# Side-chain swaps in a minibinder against peptidyl-tRNA hydrolase

The target was an arachnid peptidyl-tRNA hydrolase.

Target sequence: MDEERQAGDGEETPKSPKGRPTKWLPNQHYLEVLLNMGISRNAAVKALYYTGNQGPDFAAAWIFENSDADLDTPLEDIGSLDESDTEEDDAPEVFKMVFVVNMELEMGMGKIAAQVGHAAVGLYRFLLQDEPKYANMLLLWEDYGETKIALRADTTERLLELEKEAKALNLPTYLVQDAGRTQVPAGSNTVLGIMGRLDVVDKVTGGLRLL

Starting binder: SKSREEMVQKFKNTALYMINNPGLHAKAVKRFYKAFVKSLGKAVLAKMTLEQKKKLKDLFRSYGIDVRGFLKLLQN

Here is the predicted structure of the unmutated complex.
Amino acid sequence: MDEERQAGDGEETPKSPKGRPTKWLPNQHYLEVLLNMGISRNAAVKALYYTGNQGPDFAAAWIFENSDADLDTPLEDIGSLDESDTEEDDAPEVFKMVFVVNMELEMGMGKIAAQVGHAAVGLYRFLLQDEPKYANMLLLWEDYGETKIALRADTTERLLELEKEAKALNLPTYLVQDAGRTQVPAGSNTVLGIMGRLDVVDKVTGGLRLL
Amino acid sequence: SKSREEMVQKFKNTALYMINNPGLHAKAVKRFYKAFVKSLGKAVLAKMTLEQKKKLKDLFRSYGIDVRGFLKLLQN
Repeated sequence: MDEERQAGDGEETPKSPKGRPTKWLPNQHYLEVLLNMGISRNAAVKALYYTGNQGPDFAAAWIFENSDADLDTPLEDIGSLDESDTEEDDAPEVFKMVFVVNMELEMGMGKIAAQVGHAAVGLYRFLLQDEPKYANMLLLWEDYGETKIALRADTTERLLELEKEAKALNLPTYLVQDAGRTQVPAGSNTVLGIMGRLDVVDKVTGGLRLL
Repeated sequence: SKSREEMVQKFKNTALYMINNPGLHAKAVKRFYKAFVKSLGKAVLAKMTLEQKKKLKDLFRSYGIDVRGFLKLLQN
């Protein structure tokens, strides 16, 4: 109950008709609460701004977490806090993870399944080791369904060419090499994992048949 | 400028506060989301780890927010 805003939202009215400035203003009741706590007006205005003008408790907590900053200086007009001016919602970037299976090795279905699993885990772990580069791709890929596609390459030579092509386009890759426990010699190149935007990955693997 | 960088850091601090404080009022989270998406959110996300980005997305979604605006900030 006491967490509720007392002002009833007067400060947060819908945007006016075209032409009126959309300058942000603090909720007056929340501001008064903060001032009564001994917080300077500039700090209170900044805190309400940065916490979305939602209440004095959120603003006060923010002030505590930022107590070593220049809170007492005025909130500068940074220009537009306007609504995003995106007239076009571009199609989202869509990513896929592809697994190119080396058909020359004549692996049985169960071996192929395990090797694709190794490629997926190995590639994912590789991507996590460089989060600044790959974090956004991973989040988008996960949210759009974690698309995974299995493809075939006829020879080891072709598989290695595909790896080289992917690297030349700055696509992350992971090449699985078998330990030699079943069906194939140790060190055999079994599956190549590649991840990236649909259109870029298709430049490398778009001519390959599905597994 | 220094002023813009300070604002970005303050938005990040607020986002991290919300991630770590369950039980916030839905109105507070939804208002922050609108300001975040329309202002410095892209710059803030550039300063967050994968785990922090994921937690923030999940936080917004848990309050019934359509996160398409958030996802758009992750794109080039």

All structures and binding outcomes here were computed, not measured.

## Round 1: p.Arg31Met, p.Thr49Val

Following p.Arg31Met and p.Thr49Val, the binder was predicted to bind far more weakly than the starting design, the first incumbent. Arg31 had no stable partner and Thr49 only grazed target Glu131, so the contacts left the loss unexplained.

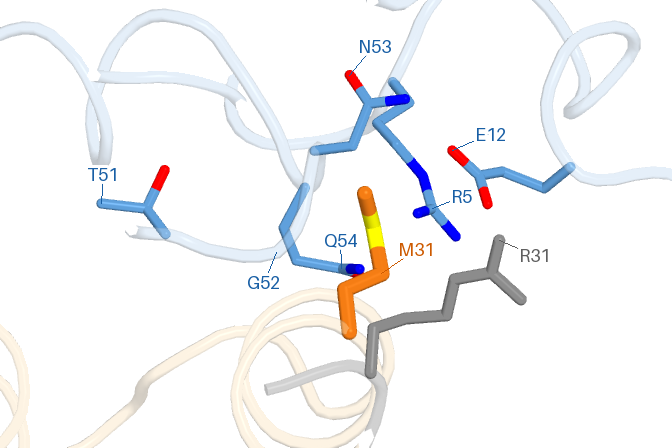
p.Arg31Met overlaid on the earlier pose near target Gln54, with the old side chain gray, the new orange and target residues blue. Dashes in these pictures mark polar contacts in a single prediction; only those that persist from model to model count as bonds in the text.

## Round 2: p.Phe11Asp, p.Lys53Glu

With p.Phe11Asp and p.Lys53Glu, modelled association was heavily disfavored relative to the incumbent. Phe11 had brushed target Tyr50, while Lys53 had hydrogen-bonded to target Asn136 and rested against Leu139. No reliable pose emerged; the acid-rich target may have repelled the added carboxylates.

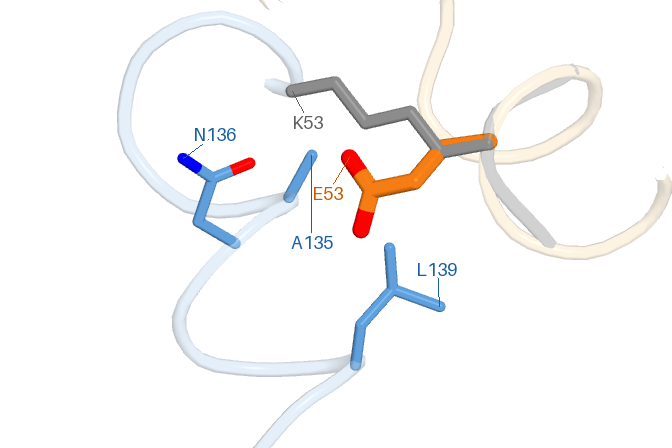
p.Lys53Glu overlaid on the earlier pose near target Asn136 and Leu139.

## Round 3: p.His25Phe, p.Arg31Tyr, p.Arg61Val

The predicted affinity of the p.His25Phe, p.Arg31Tyr and p.Arg61Val variant sank below the incumbent's. Of the replaced residues, only Arg61 had held a steady contact, a salt bridge to target Asp143. Valine's lack of charge plausibly contributed.

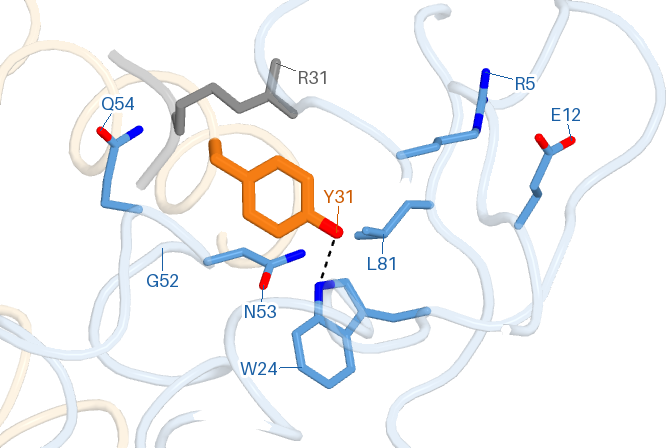
p.Arg31Tyr near target Trp24 and Gln54.

## Round 4: p.Lys2Tyr, p.Lys38Tyr, p.Leu71Gly

Computed affinity following p.Lys2Tyr, p.Lys38Tyr and p.Leu71Gly decreased sharply. The lysines had made little contact, but Leu71 had nestled against target Leu140 and Asp143. Glycine removed that side chain and may have loosened the binder's fourth helix.

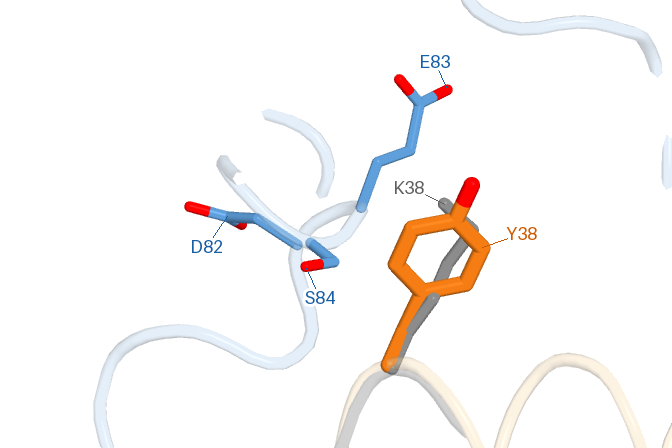
p.Lys38Tyr overlaid on the earlier pose near target Ser84.

## Round 5: p.Lys10Leu, p.His25Asp, p.Leu71Val

With p.Lys10Leu, p.His25Asp and p.Leu71Val, predicted binding worsened greatly. Lys10 had sat near the like-charged target Lys46, and His25 had lacked a regular partner. Any relief from repulsion was perhaps outweighed by Val71, shorter than leucine and less suited to a helix.

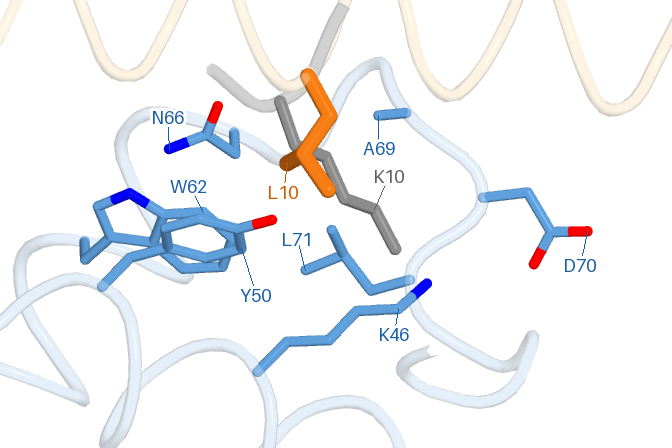
p.Lys10Leu near target Lys46, Tyr50 and Trp62.

## Round 6: p.Leu74Phe

In the p.Leu74Phe variant, the modelled bond with the target was far weaker than the incumbent's. Leu74, in the fourth helix, had fitted against target Asn136, Leu139 and Leu140, its backbone hydrogen-bonding to Asn136. The variant could not be placed reliably, suggesting too little room for a rigid ring.

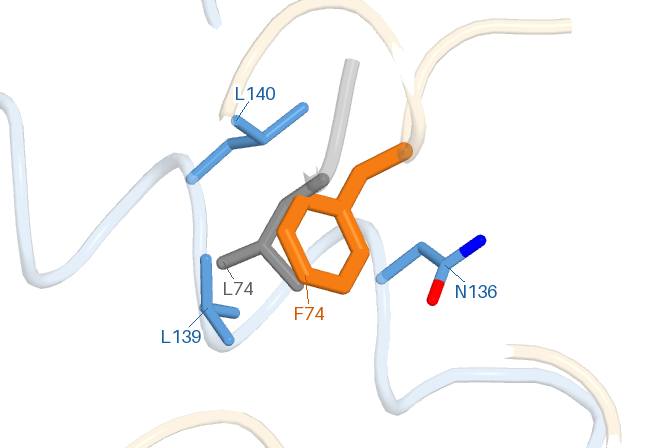
p.Leu74Phe near target Asn136, Leu139 and Leu140.

## Round 7: p.Leu50Trp, p.Gln75Leu

Following p.Leu50Trp and p.Gln75Leu, the binder was expected to bind more weakly. Leu50 had lain against target Glu131, Ala135 and Leu139, and Gln75 had hydrogen-bonded to the backbone of target Glu93. Tryptophan's bulk or leucine's nonpolar side chain could have been responsible.

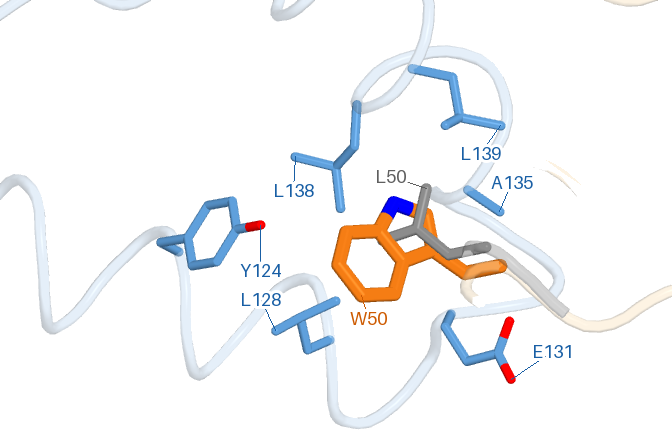
p.Leu50Trp near target Glu131, Ala135 and Leu139.

## Round 8: p.Thr14Tyr, p.Leu74Phe, p.Gln75Arg

For the binder carrying p.Thr14Tyr, p.Leu74Phe and p.Gln75Arg, predicted association was strongly disfavored. Thr14 had touched target Tyr50 and hydrogen-bonded to Trp62. Since Phe74 alone had caused a large loss, the other swaps could not be judged.

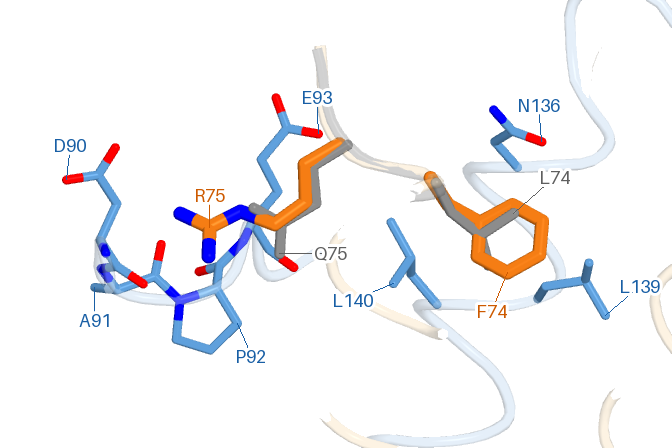
p.Gln75Arg and p.Leu74Phe overlaid on the earlier pose near target Glu93 and Leu140.

## Round 9: p.Phe11Tyr, p.Tyr17Lys

The computed affinity of the p.Phe11Tyr and p.Tyr17Lys variant stayed roughly level, and the incumbent remained. In a shifted pose, Tyr11 took over Tyr17's packing against target Ala61, while Lys17 merely skimmed target Phe58. Gain and loss may have cancelled.

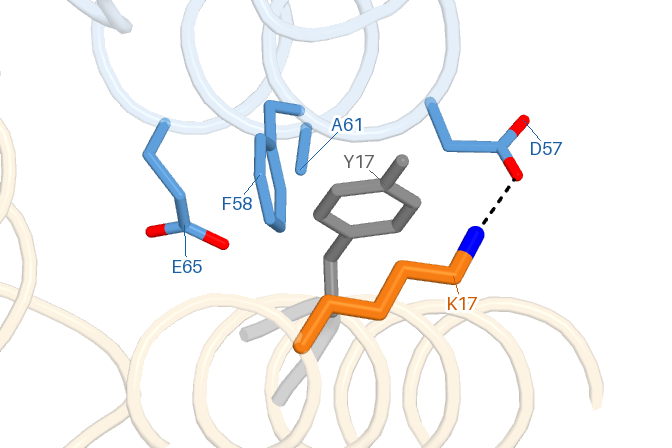
p.Tyr17Lys near target Phe58 and Ala61.

## Round 10: p.Lys27Arg, p.Leu74Phe, p.Gln75Asp

Following p.Lys27Arg, p.Leu74Phe and p.Gln75Asp, predicted affinity decreased. Lys27 had made no lasting contact. Phe74 was again suspect, and Asp75 may have been repelled by target Glu93, although no dependable pose showed this.

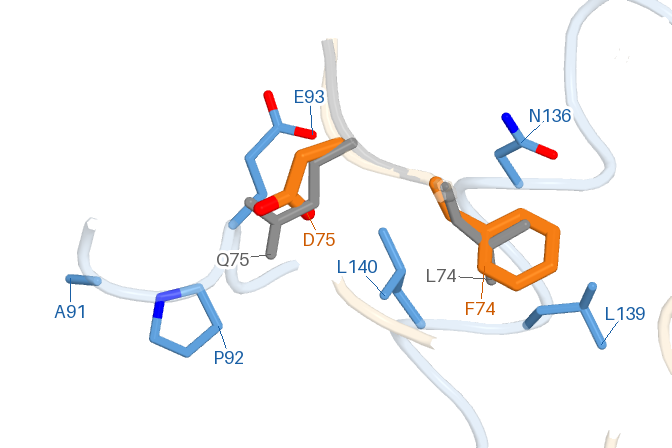
p.Gln75Asp and p.Leu74Phe overlaid on the earlier pose near target Glu93 and Leu140.

## Round 11: p.Lys10Glu, p.Lys72Leu

With p.Lys10Glu and p.Lys72Leu, predicted binding improved, and this variant became the incumbent. The pose shifted. Glu10, in the first helix, turned a like-charge encounter with target Lys46 into a salt bridge and met Tyr50 and Trp62. Binder position 72 traded a salt bridge with target Asp89 for packing along the Asp90, Ala91 and Pro92 loop, whose alanine and proline offered leucine a nonpolar surface. Either swap could have helped.

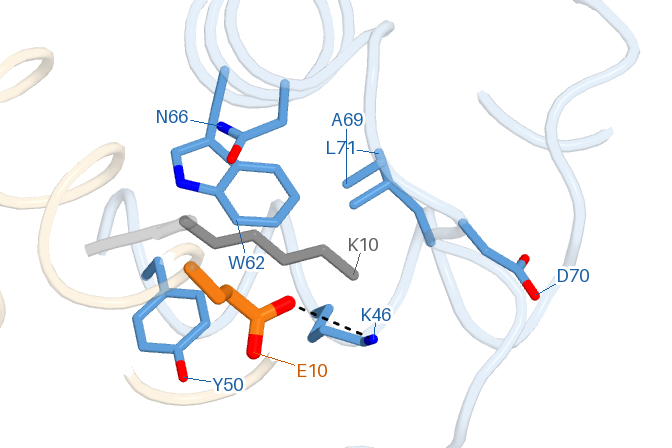
p.Lys10Glu near target Lys46, Tyr50 and Trp62.

## Round 12: p.Thr14Ala, p.His25Ser, p.Arg31Lys

In the p.Thr14Ala, p.His25Ser and p.Arg31Lys variant, modelled binding was weaker than in the new incumbent. In that incumbent, Thr14, His25 and Arg31 had hydrogen-bonded to target Trp62, Gln54 and Tyr49 respectively, with Arg31 also bridging to target Asp9. The variant docked differently: Ala14 met target Phe64, Lys31 paired with target Glu65, and Ser25 found no steady partner. These contacts apparently did not compensate.

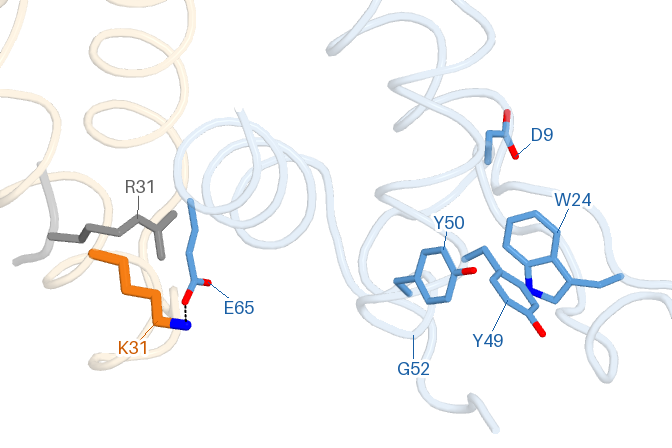
p.Arg31Lys with target Asp9, Tyr49 and Glu65.

## Round 13: p.Phe32His, p.Lys38Asp, p.Gln75Lys

Following p.Phe32His, p.Lys38Asp and p.Gln75Lys, the binder was predicted to bind about as strongly as the incumbent, which stayed. Position 32 made little contact either way, Asp38 lost lysine's hold on target residues 82–84, and Lys75 hydrogen-bonded to the target backbone at Ala91 instead of Glu93. New packing by binder Lys57 may have offset losses in the shifted pose.

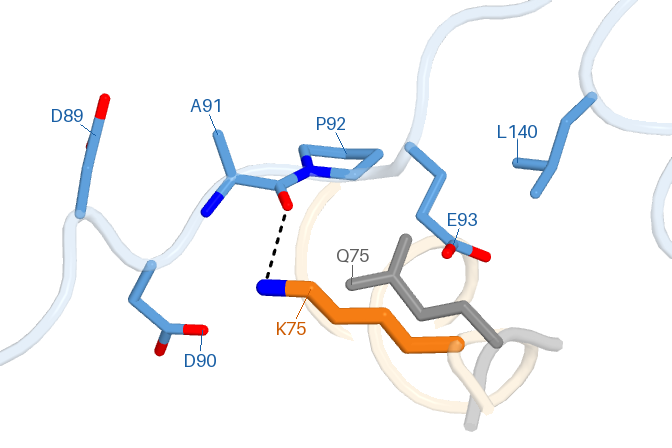
p.Gln75Lys near target Ala91 and Glu93.

## Round 14: p.Glu10Lys

For the binder carrying p.Glu10Lys, computed association was disfavored. The salt bridge to target Lys46 vanished, and the pose shifted to set Lys10 against target Asp57, costing neighboring binder residues their contacts. This lone reversal suggested that glutamate helped hold the first helix in the incumbent's position.

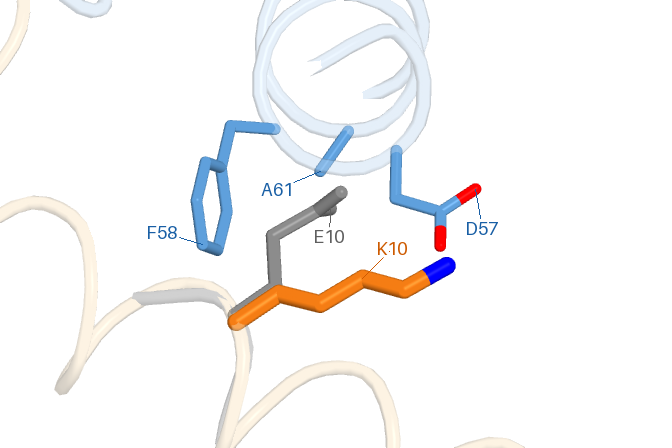
p.Glu10Lys near target Asp57, with the old binder overlaid on the new pose.

## Round 15: p.His25Gln, p.Leu72Asp

The p.His25Gln and p.Leu72Asp variant's expected affinity fell below the incumbent's. Gln25 still touched target Gln54 but lacked the backbone hydrogen bond. Asp72 lost leucine's packing, perhaps because the acidic target loop repelled it.

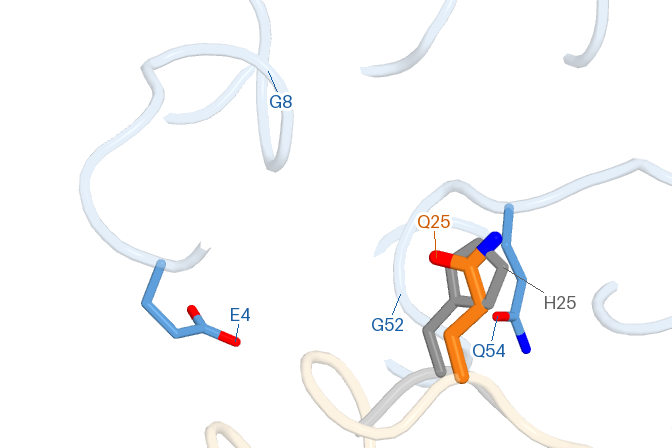
p.His25Gln near target Gly52 and Gln54.

## Round 16: p.Lys54Asn

Predicted affinity following p.Lys54Asn decreased steeply, and no trustworthy pose remained. Lys54, in the third helix, had lain across target Leu139 and formed a salt bridge with Glu142. Short, neutral asparagine presumably could replace neither contact.

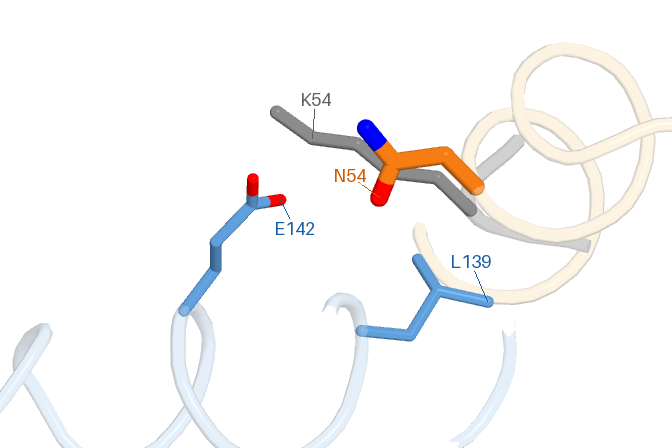
p.Lys54Asn near target Leu139 and Glu142.

## Round 17: p.Lys54Arg

With p.Lys54Arg, modelled binding improved, and the swap was carried forward. Arg54 kept lysine's contacts with target Leu139 and Glu142, while binder Lys57 replaced Leu50 and Lys53 against Leu139. Arginine's broad guanidinium group may have engaged the glutamate better, though the contacts alone did not explain the gain.

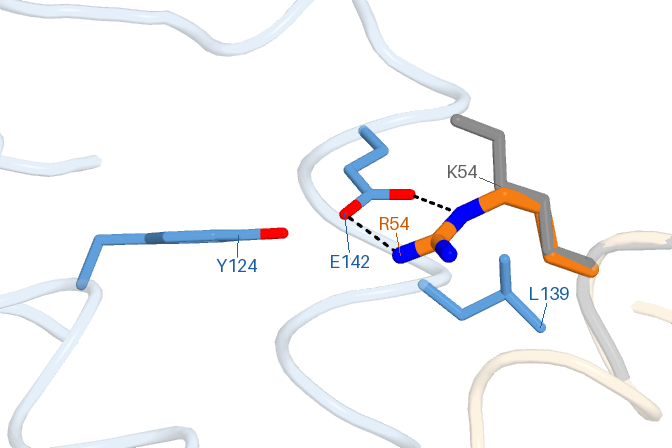
p.Lys54Arg near target Tyr124, Leu139 and Glu142.

## Round 18: p.Glu10Lys, p.Phe11Met, p.Lys27Glu

In the p.Glu10Lys, p.Phe11Met and p.Lys27Glu variant, the predicted bond with the target was far stronger, making it the incumbent. The pose shifted, and position 10 exchanged its salt bridge with target Lys46 for packing against Gly38, Ile39 and Phe64. Whereas Phe11 had touched target Tyr50 and Ile78, flexible Met11 settled on Phe64. Position 27, previously unengaged, met target Phe58.

Lys10 had been harmful alone in round 14, so its effect apparently depended on its companions and the pose. No single swap could take the credit.

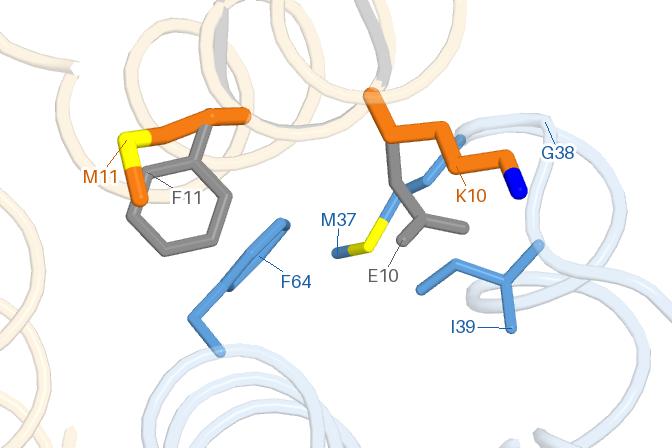
p.Glu10Lys and p.Phe11Met near target Ile39 and Phe64, with the old binder overlaid on the new pose.

## The resulting design

The round 18 variant was the best overall, with predicted binding far above the start. Its net swaps were p.Phe11Met, p.Lys27Glu, p.Lys54Arg and p.Lys72Leu.

Final binder: SKSREEMVQKMKNTALYMINNPGLHAEAVKRFYKAFVKSLGKAVLAKMTLEQKRKLKDLFRSYGIDVRGFLLLLQN

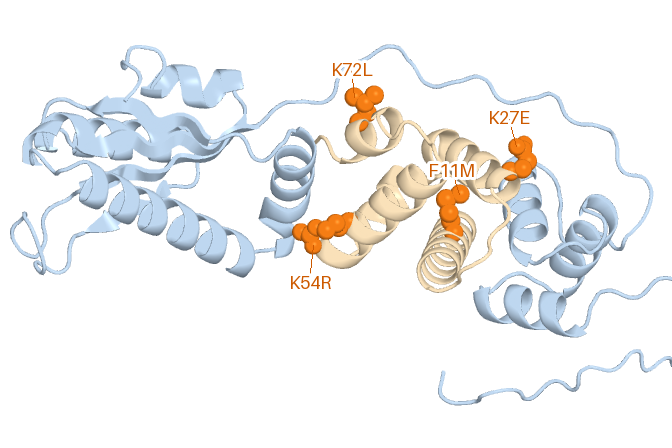
The final complex, with the target pale blue, the binder pale orange and side chains differing from the start as orange spheres.

## What the predictions favored

Along the target helix bearing Leu139 to Asp143, the predictions favored long, positive side chains beside leucines. Binder Arg54 paired with target Glu142, and binder Lys57 and Arg61 with target Asp143, while binder Leu50, Leu71 and Leu74 covered the adjacent surface. At the target loop around Pro92, they favored nonpolar Leu72, with a hydrogen-bond donor at binder position 75.

Around target Met37, Phe58 and Phe64, the best model relied largely on packing by binder Lys10, Met11, Thr14, Tyr17 and Glu27, with Arg31 bridging to target Glu65. The preferred charge at binder position 10 appeared to depend on context.

The clearest things to avoid in the binder were phenylalanine at 74 and a short, neutral residue such as asparagine at 54. Combined swaps argued less firmly against shrinking Leu71, enlarging Leu50, removing the charge at 61, or placing acids at 53, 72 or 75.